Side-chain requirements of a minibinder against a Microcystis PepSY domain-containing protein

A methionine on one strand of the target, a PepSY domain-containing protein from Microcystis, presented two kinds of surface to the starting minibinder: a nonpolar side chain for packing and a backbone open to hydrogen bonding. All structures and changes in binding described here were computed, and none was measured.

The target sequence was: MKTKSIISLLSLSIIGMSIYAGQANSSDYRALTPEETSRLTDALLKQGCRNPKEMKFDVETNLFEAEDAVCEGGRKYDIYLDKNFRIVSMKPD

The 88-residue binder began as: DLLKELKKYKKPGQRIFKSGKTFMFQRELDKKGSIVYFIDEDKDNNLTVEKYYQEYDEDGNVTPKQREISKSDKKMSIKEFIEIIKNQ

Structure prediction before any mutation:
Amino acid sequence: MKTKSIISLLSLSIIGMSIYAGQANSSDYRALTPEETSRLTDALLKQGCRNPKEMKFDVETNLFEAEDAVCEGGRKYDIYLDKNFRIVSMKPD
Amino acid sequence: DLLKELKKYKKPGQRIFKSGKTFMFQRELDKKGSIVYFIDEDKDNNLTVEKYYQEYDEDGNVTPKQREISKSDKKMSIKEFIEIIKNQ
Repeated sequence: MKTKSIISLLSLSIIGMSIYAGQANSSDYRALTPEETSRLTDALLKQGCRNPKEMKFDVETNLFEAEDAVCEGGRKYDIYLDKNFRIVSMKPD
Repeated sequence: DLLKELKKYKKPGQRIFKSGKTFMFQRELDKKGSIVYFIDEDKDNNLTVEKYYQEYDEDGNVTPKQREISKSDKKMSIKEFIEIIKNQ
């Protein structure tokens, strides 16, 4: 997939960010239900990952997050899953 | 607003995820994997950006088999990051 992009200076408009200090990127997390916890744990185990420090759900983005899960070789990741419990990204520590 | 700018320049086959303060901008390459940018924004809208290649398993899940492509030495502006994704 080759895309030649002419640099379009749709200039950065950050005005809204400065004005809406009350809409800062604060955490919109909720705790998981027991079923969600089980489903996340199972999804992590399929990838050889376990023992996250925390599991939570971001209600703004509809993503589950498992923080500092320990995977093969002792490597740690922040793991992000969609509402179907599919792993969509893993951020190394 | 980083999210607004990312949505503006997002192309087909690219996805934006956010959890807490971390943005993830993902570009599908093929059935084997994708490029992901992890973006953390500070209070002054300066970005720390890390770029990885992520592998998928047979069911389409990202796996722990990841390869770092680059990590920014210095924070960049939102405008600078947008130029990066426009050129890829």

That methionine, target M90, lay in a strand running from V88 to P92. A binder loop laid V62 and P64 against it, binder Q54 and Q66 bonded to its backbone, and the binder's first two strands covered target L63 and Y80. Every swap below was made in the binder and judged against the working design, meaning the best sequence up to that point.

Once E68L was in the sequence, predicted affinity was essentially unchanged. Neither glutamate nor leucine at this fifth-strand position held a steady contact with the target. The pose shifted, with gains such as a hydrogen bond from binder Q26 to the target V88 backbone and losses such as the packing of binder P64 against target C71. The swap was not retained.

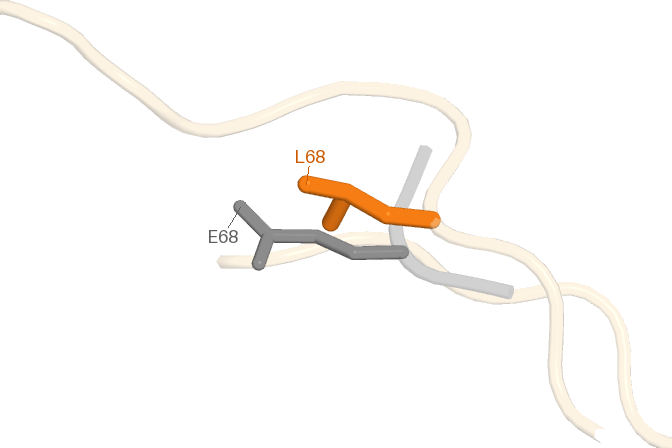
The E68L site is shown with the old side chain in gray and the new in orange; target residues, otherwise blue, are too distant to be drawn. Only one of the repeated predictions is pictured each time, with dashes for its possible hydrogen bonds; the text goes by what most predictions agree on, which may be fewer bonds.

As a variant of the working design, E28P was predicted to be a stronger binder, and it was carried forward. This second-strand position had no lasting target contact before or after. In the shifted pose, binder Q26 bonded to the target V88 backbone, while binder Q54 lost its bond to target S89. Proline may have helped by restricting the local backbone; the new Q26 bond was an incomplete explanation, having also appeared with the neutral E68L.

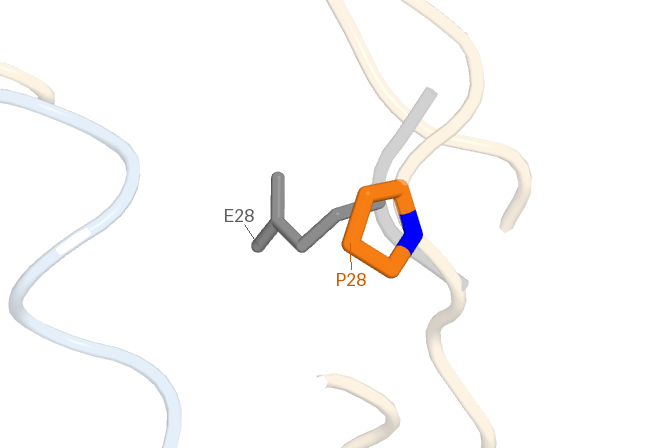
E28P is shown with the old binder laid onto the new pose and no target residue in range.

With L3P/S19K/K31R/P64Y, the binder was expected to bind far worse, and it could not be placed confidently on the target. Binder L3 and K31 had made no steady contacts, but S19 had hydrogen-bonded to target E65, and P64 had nestled among target Q47, C71, Y77 and M90. A long lysine or bulky tyrosine may have overfilled these sites, although the effects could not be separated.

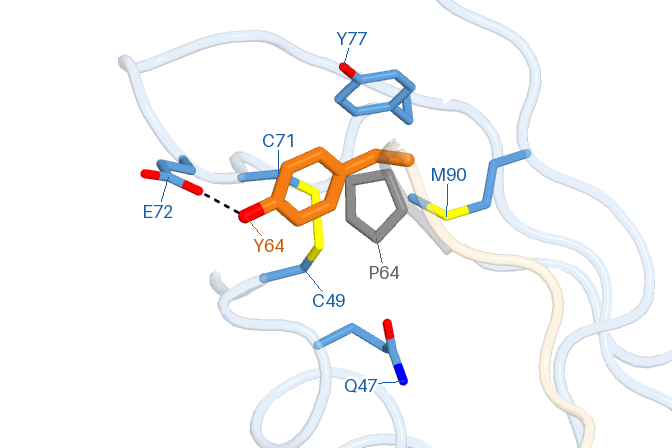
P64Y is shown with target Q47, C49, C71, E72, Y77 and M90.

Applied to the working design, N61F strongly disfavored predicted binding and left no reliable pose. The loop asparagine had hydrogen-bonded to the backbone of target I87. A phenyl ring cannot make that bond, which suggested that the loop depended on a small polar group here.

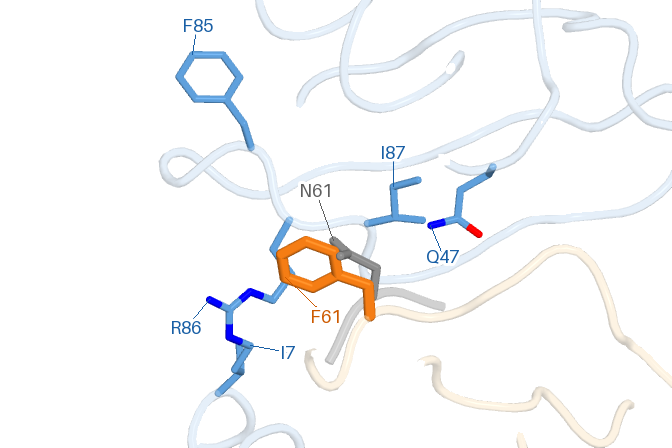
N61F is overlaid on the earlier design's pose, near target Q47, F85, R86 and I87.

With M24F in the sequence, predicted affinity was higher, and the variant became the working design. On the binder's second strand, methionine had touched only target Y80, whereas phenylalanine also reached S89 and K91. Binder F17 moved from target V88 to Y80, and binder Q26 gained a hydrogen bond to target S89. The broad, rigid ring probably covered this stretch of sheet better than the flexible methionine.

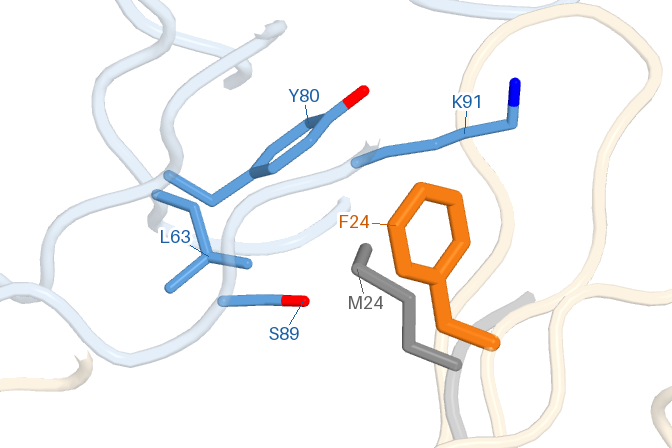
M24F is shown with target L63, Y80, S89 and K91.

The variant E41Q/D44N/E68L/K75P was a stronger binder in the model, and all four swaps were kept. None of these strand and loop positions engaged the target steadily in either form, so the contacts did not explain the gain. Reduced negative charge or a stiffer loop may have contributed, but no single swap could be credited.

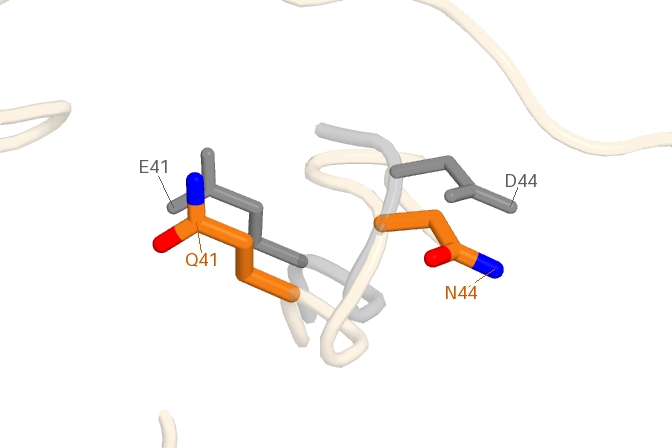
E41Q and D44N are shown, with no target residue near enough to draw.

When Q26Y was made, the binder was predicted to bind far worse. The second-strand glutamine had bonded to both target S89 and the V88 backbone. Tyrosine kept a bond to S89 and rested against it, but lost the backbone bond. An amide, with its separate donor and acceptor, appeared to suit this spot better than a bulky phenol.

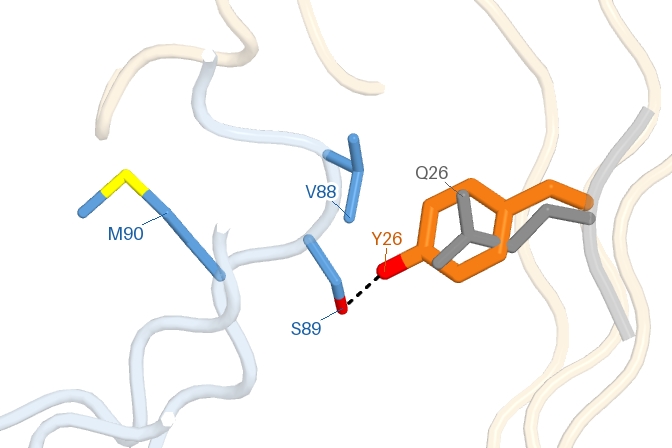
Q26Y is shown beside target V88, S89 and M90.

Introduced into the working design, Q26K/D59N/V62A/P64A heavily disfavored modelled binding. Binder K26 retained the bond to the target V88 backbone but not to S89, and N59 gave up the aspartate's salt bridge with target K46 and a backbone hydrogen bond to target R86. In the same loop, A62 kept its backbone pairing with target I87 but no longer reached V88 or M90, while A64 only grazed the proline's former partners. The pose shifted, and the loss plausibly reflected both thinner packing and missing polar bonds.

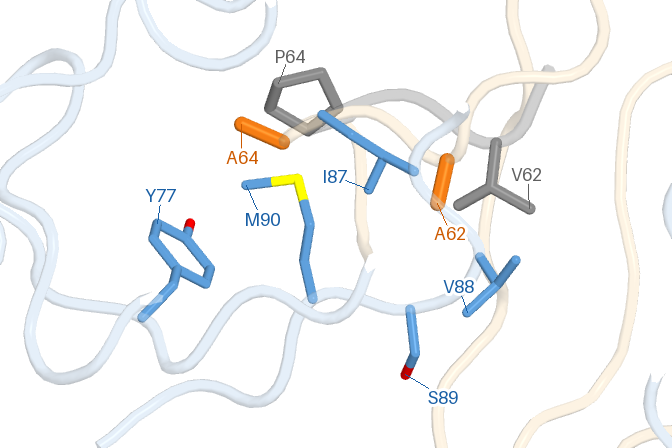
V62A and P64A are shown with target Y77 and I87 to M90, the old binder laid onto the new pose.

Once F17Y/F24W/F38V/Q54M was present, computed affinity was far lower, and no dependable complex emerged. Binder F17 had covered target T61, L63 and Y80, with binder F24 and F38 extending that cover to target K91 and P92. These swaps enlarged two rings, removed the third and replaced the amide that bonded to the target M90 backbone. Any of them could have spoiled the fit.

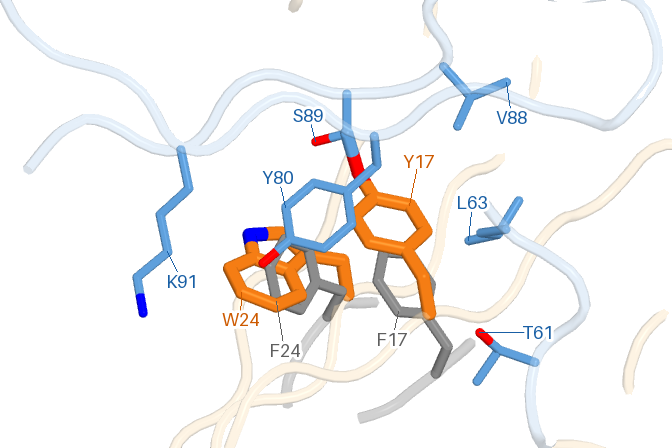
F17Y and F24W are shown with target T61, L63, Y80, V88, S89 and K91.

As a variant of the working design, R15Y/F24L/Q54I/Q66L was a much weaker predicted binder, with no well-defined placement. Binder R15 had leaned on target V88 and binder F24 on target Y80, S89 and K91, while both glutamines had bonded to the target M90 backbone. Aliphatic side chains cannot satisfy backbone polar groups, which offered one possible cause alongside the loss of the ring at position 24.

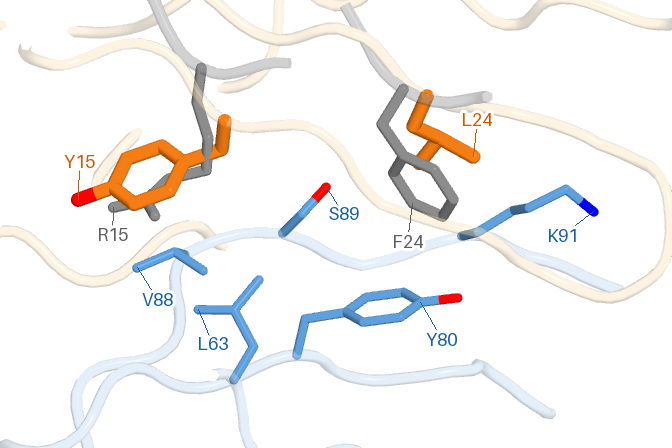
R15Y and F24L are shown with target L63, Y80, V88, S89 and K91.

With K8G/F24A/F38Y/V62I, the binder was expected to bind far worse. Its helical position 8 made no steady contact either way. Binder A24 lost all of the ring's packing, Y38 traded contact with target P92 for hydrogen bonds to target S89 and the M90 backbone, and I62 stayed paired with target I87 but left M90. Binder Q26 and Q54 lost their own bonds to S89 and M90, respectively, so the tyrosine may merely have displaced existing partners.

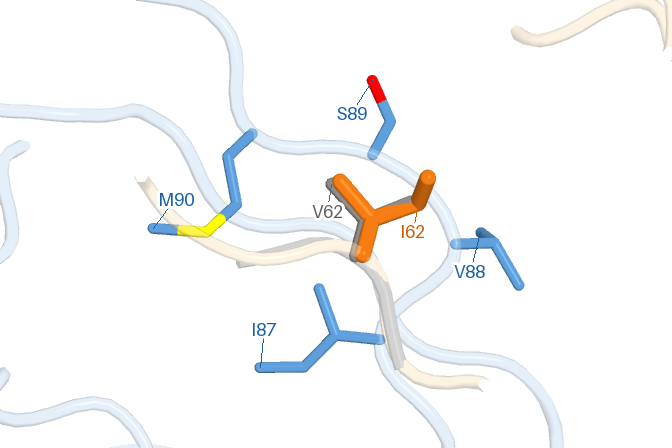
V62I is shown against target I87, V88, S89 and M90.

Applied to the working design, R15K disfavored predicted binding. The first-strand arginine had lain against target V88, whereas lysine found no steady partner. Since the charge was conserved, the difference probably came from arginine's longer reach and flat guanidinium group.

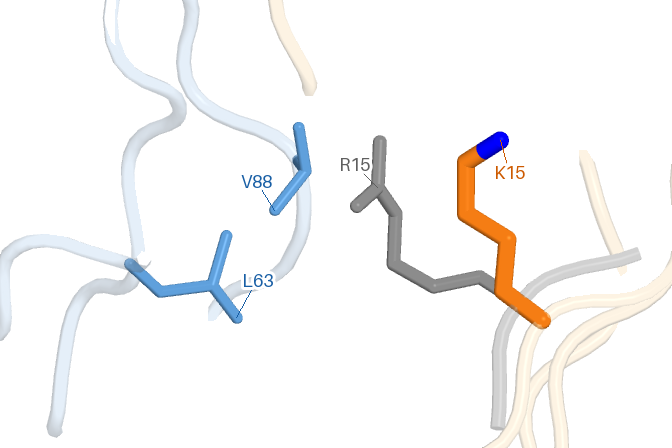
R15K is shown with target L63 and V88.

Once Q54Y was in the sequence, predicted affinity fell sharply, and the binder's position became uncertain. The fourth-strand glutamine had hydrogen-bonded to the target M90 backbone. A rigid tyrosine was probably too large to put its hydroxyl in the amide's place without pushing the chains apart.

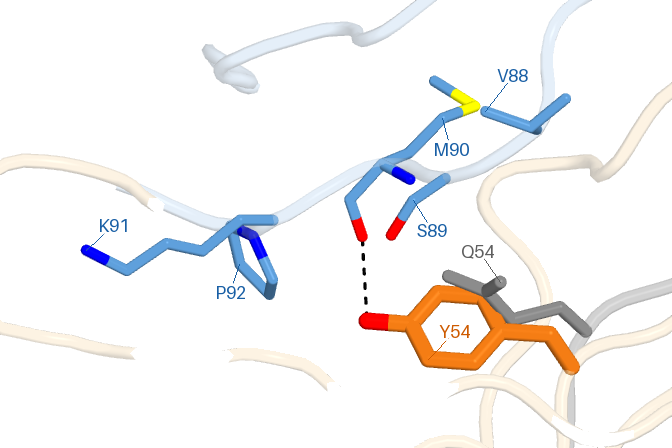
Q54Y is shown alongside target V88 to P92.

The variant Q26I/E50T/V62P/P64S was modelled as a far weaker binder. Binder I26 lost the glutamine's hydrogen bonds and only brushed target V88, while position 50 remained out of contact. Binder P62, lacking a backbone NH, no longer made the backbone pairing with target I87. Binder S64 still held target Y77 but not Q47 or M90. The damage was probably shared among the three interface swaps.

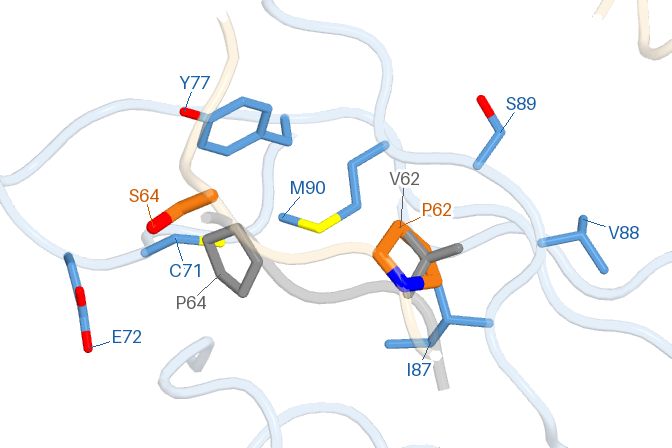
V62P and P64S are shown with target C71, E72, Y77 and I87 to M90.

When T22W was made, the binder was predicted to bind about equally well, and the swap was not adopted. Threonine and tryptophan at this second-strand position both rested on target K91, and binder Q54 regained a bond to target S89. The site evidently had room for an indole but offered it no new partner.

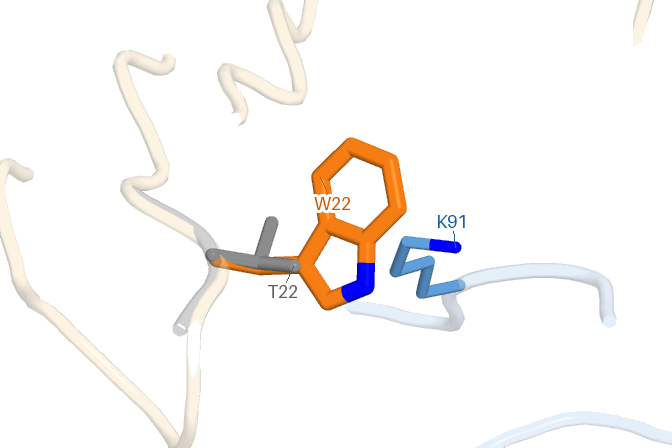
T22W is shown next to target K91.

In the working design, F24Y/F38D/D57N/N61L greatly disfavored computed binding and yielded no trustworthy pose. The swaps added a hydroxyl to the ring facing target Y80, put a charge where a ring had covered target K91 and P92, neutralized the partner of target Q47 and removed the amide bonded to the target I87 backbone. That last change echoed N61F, although its share could not be isolated.

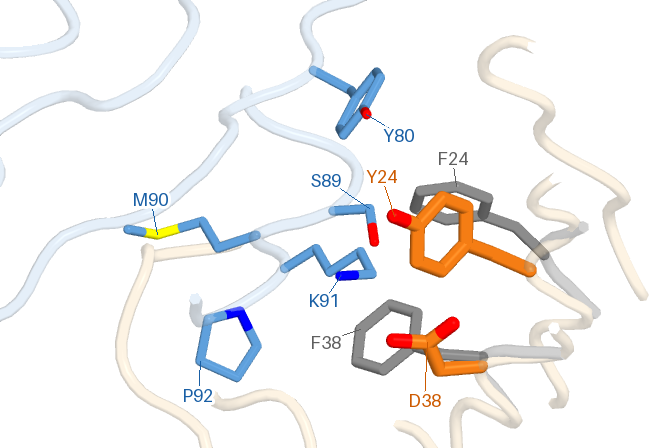
F24Y and F38D are overlaid on the earlier design's pose, with target Y80 and S89 to P92.

With F38E in the sequence, expected affinity was far lower, and no binding mode could be assigned with confidence. The third-strand phenylalanine had packed against target K91 and P92. Although a glutamate might seem a natural partner for lysine, the result suggested that K91 served here, together with the proline, mainly as a hydrocarbon surface.

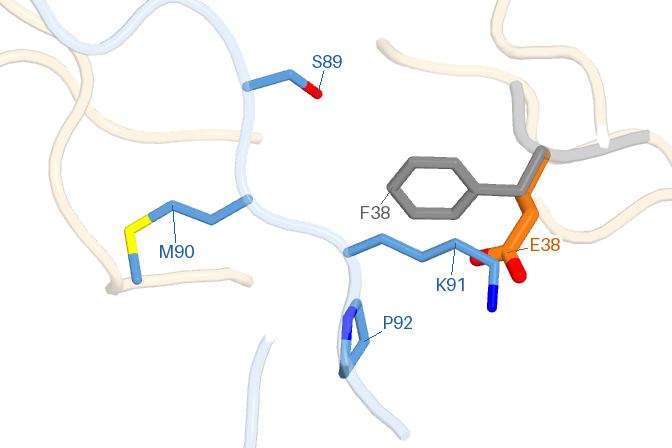
F38E is shown with target S89, M90, K91 and P92.

As a variant of the working design, F17D was predicted to be a far weaker binder. On the first strand, aspartate kept contact with target L63 but not with T61 or Y80. Binder S19 and Q26 also lost their hydrogen bonds to target Y80 and S89, and binder F24 left target K91. The ring therefore seemed to support neighboring contacts as well as cover a largely nonpolar patch ill suited to a carboxylate.

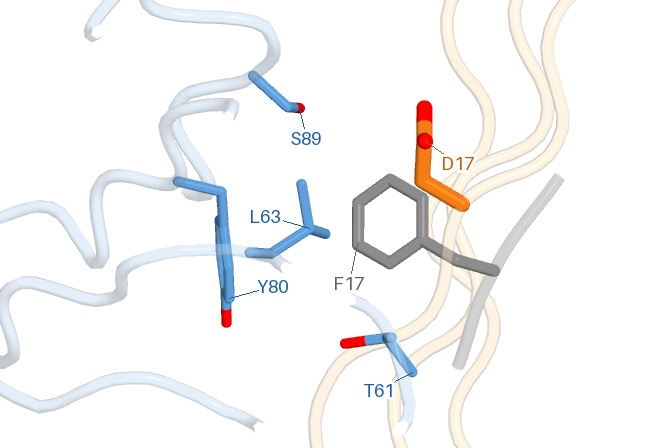
F17D is shown with target T61, L63, Y80 and S89.

When F24A was made alone, the binder was expected to bind far worse. The methyl group held none of the ring's contacts with target Y80, S89 and K91. Binder F17 shifted from target T61 toward S89, and binder Q54 replaced Q26 in bonding to that serine, apparently without compensating. Together with M24F, this pointed to a need for a side chain broad enough to span the patch.

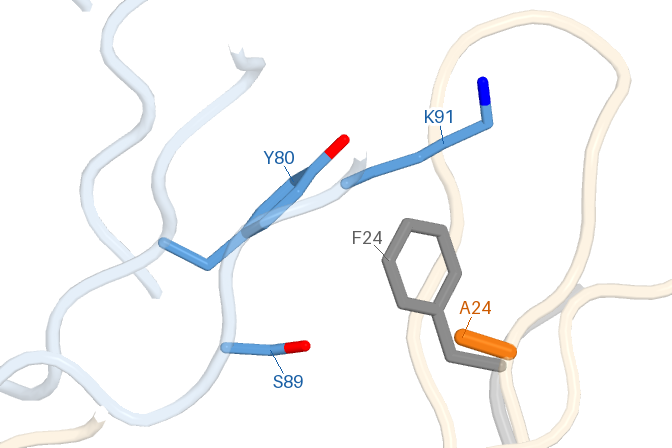
F24A is shown with target Y80, S89 and K91.

The best design overall carried M24F/E28P/E41Q/D44N/E68L/K75P. It had a confidently modelled interface and was predicted to bind far better than the starting design.

Its sequence was: DLLKELKKYKKPGQRIFKSGKTFFFQRPLDKKGSIVYFIDQDKNNNLTVEKYYQEYDEDGNVTPKQRLISKSDKPMSIKEFIEIIKNQ

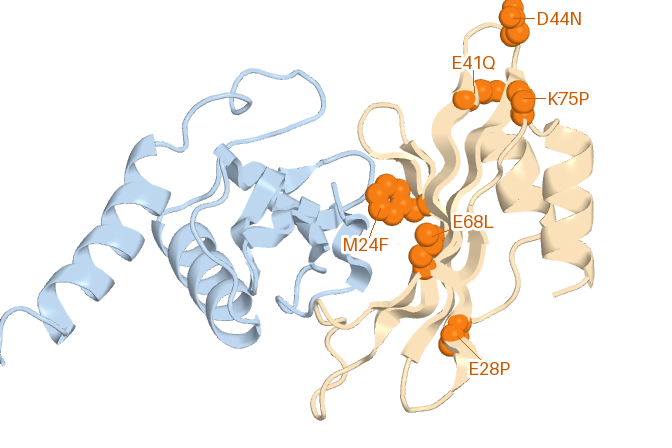
The whole final complex is shown with the target in pale blue, the binder in pale orange and the side chains that differ from the start as orange spheres.

Taken together, the predictions favored a binder with phenylalanines at positions 17, 24 and 38, covering the target from L63 and Y80 to K91 and P92, and with arginine at 15 against target V88. They also favored side-chain amides along the target backbone: binder N61 at target I87, Q26 at target V88, and Q54 at target M90. The evidence for binder S19, D59, V62, P64 and Q66 came only from combined swaps, but was consistent with keeping a small hydrogen-bonding residue near target E65, an acid near target K46, a valine and proline packed around target M90 with the backbone pairing to I87 intact, and a further amide at the M90 backbone.

The predictions disfavored acids at binder positions 17 and 38, alanine at 24, and aromatic rings in place of the amides at 26, 54 and 61. Extra bulk was tolerated at 22 without benefit. Apart from the phenylalanine at 24, the changes they favored lay outside the contact surface and left its rings and amides in place.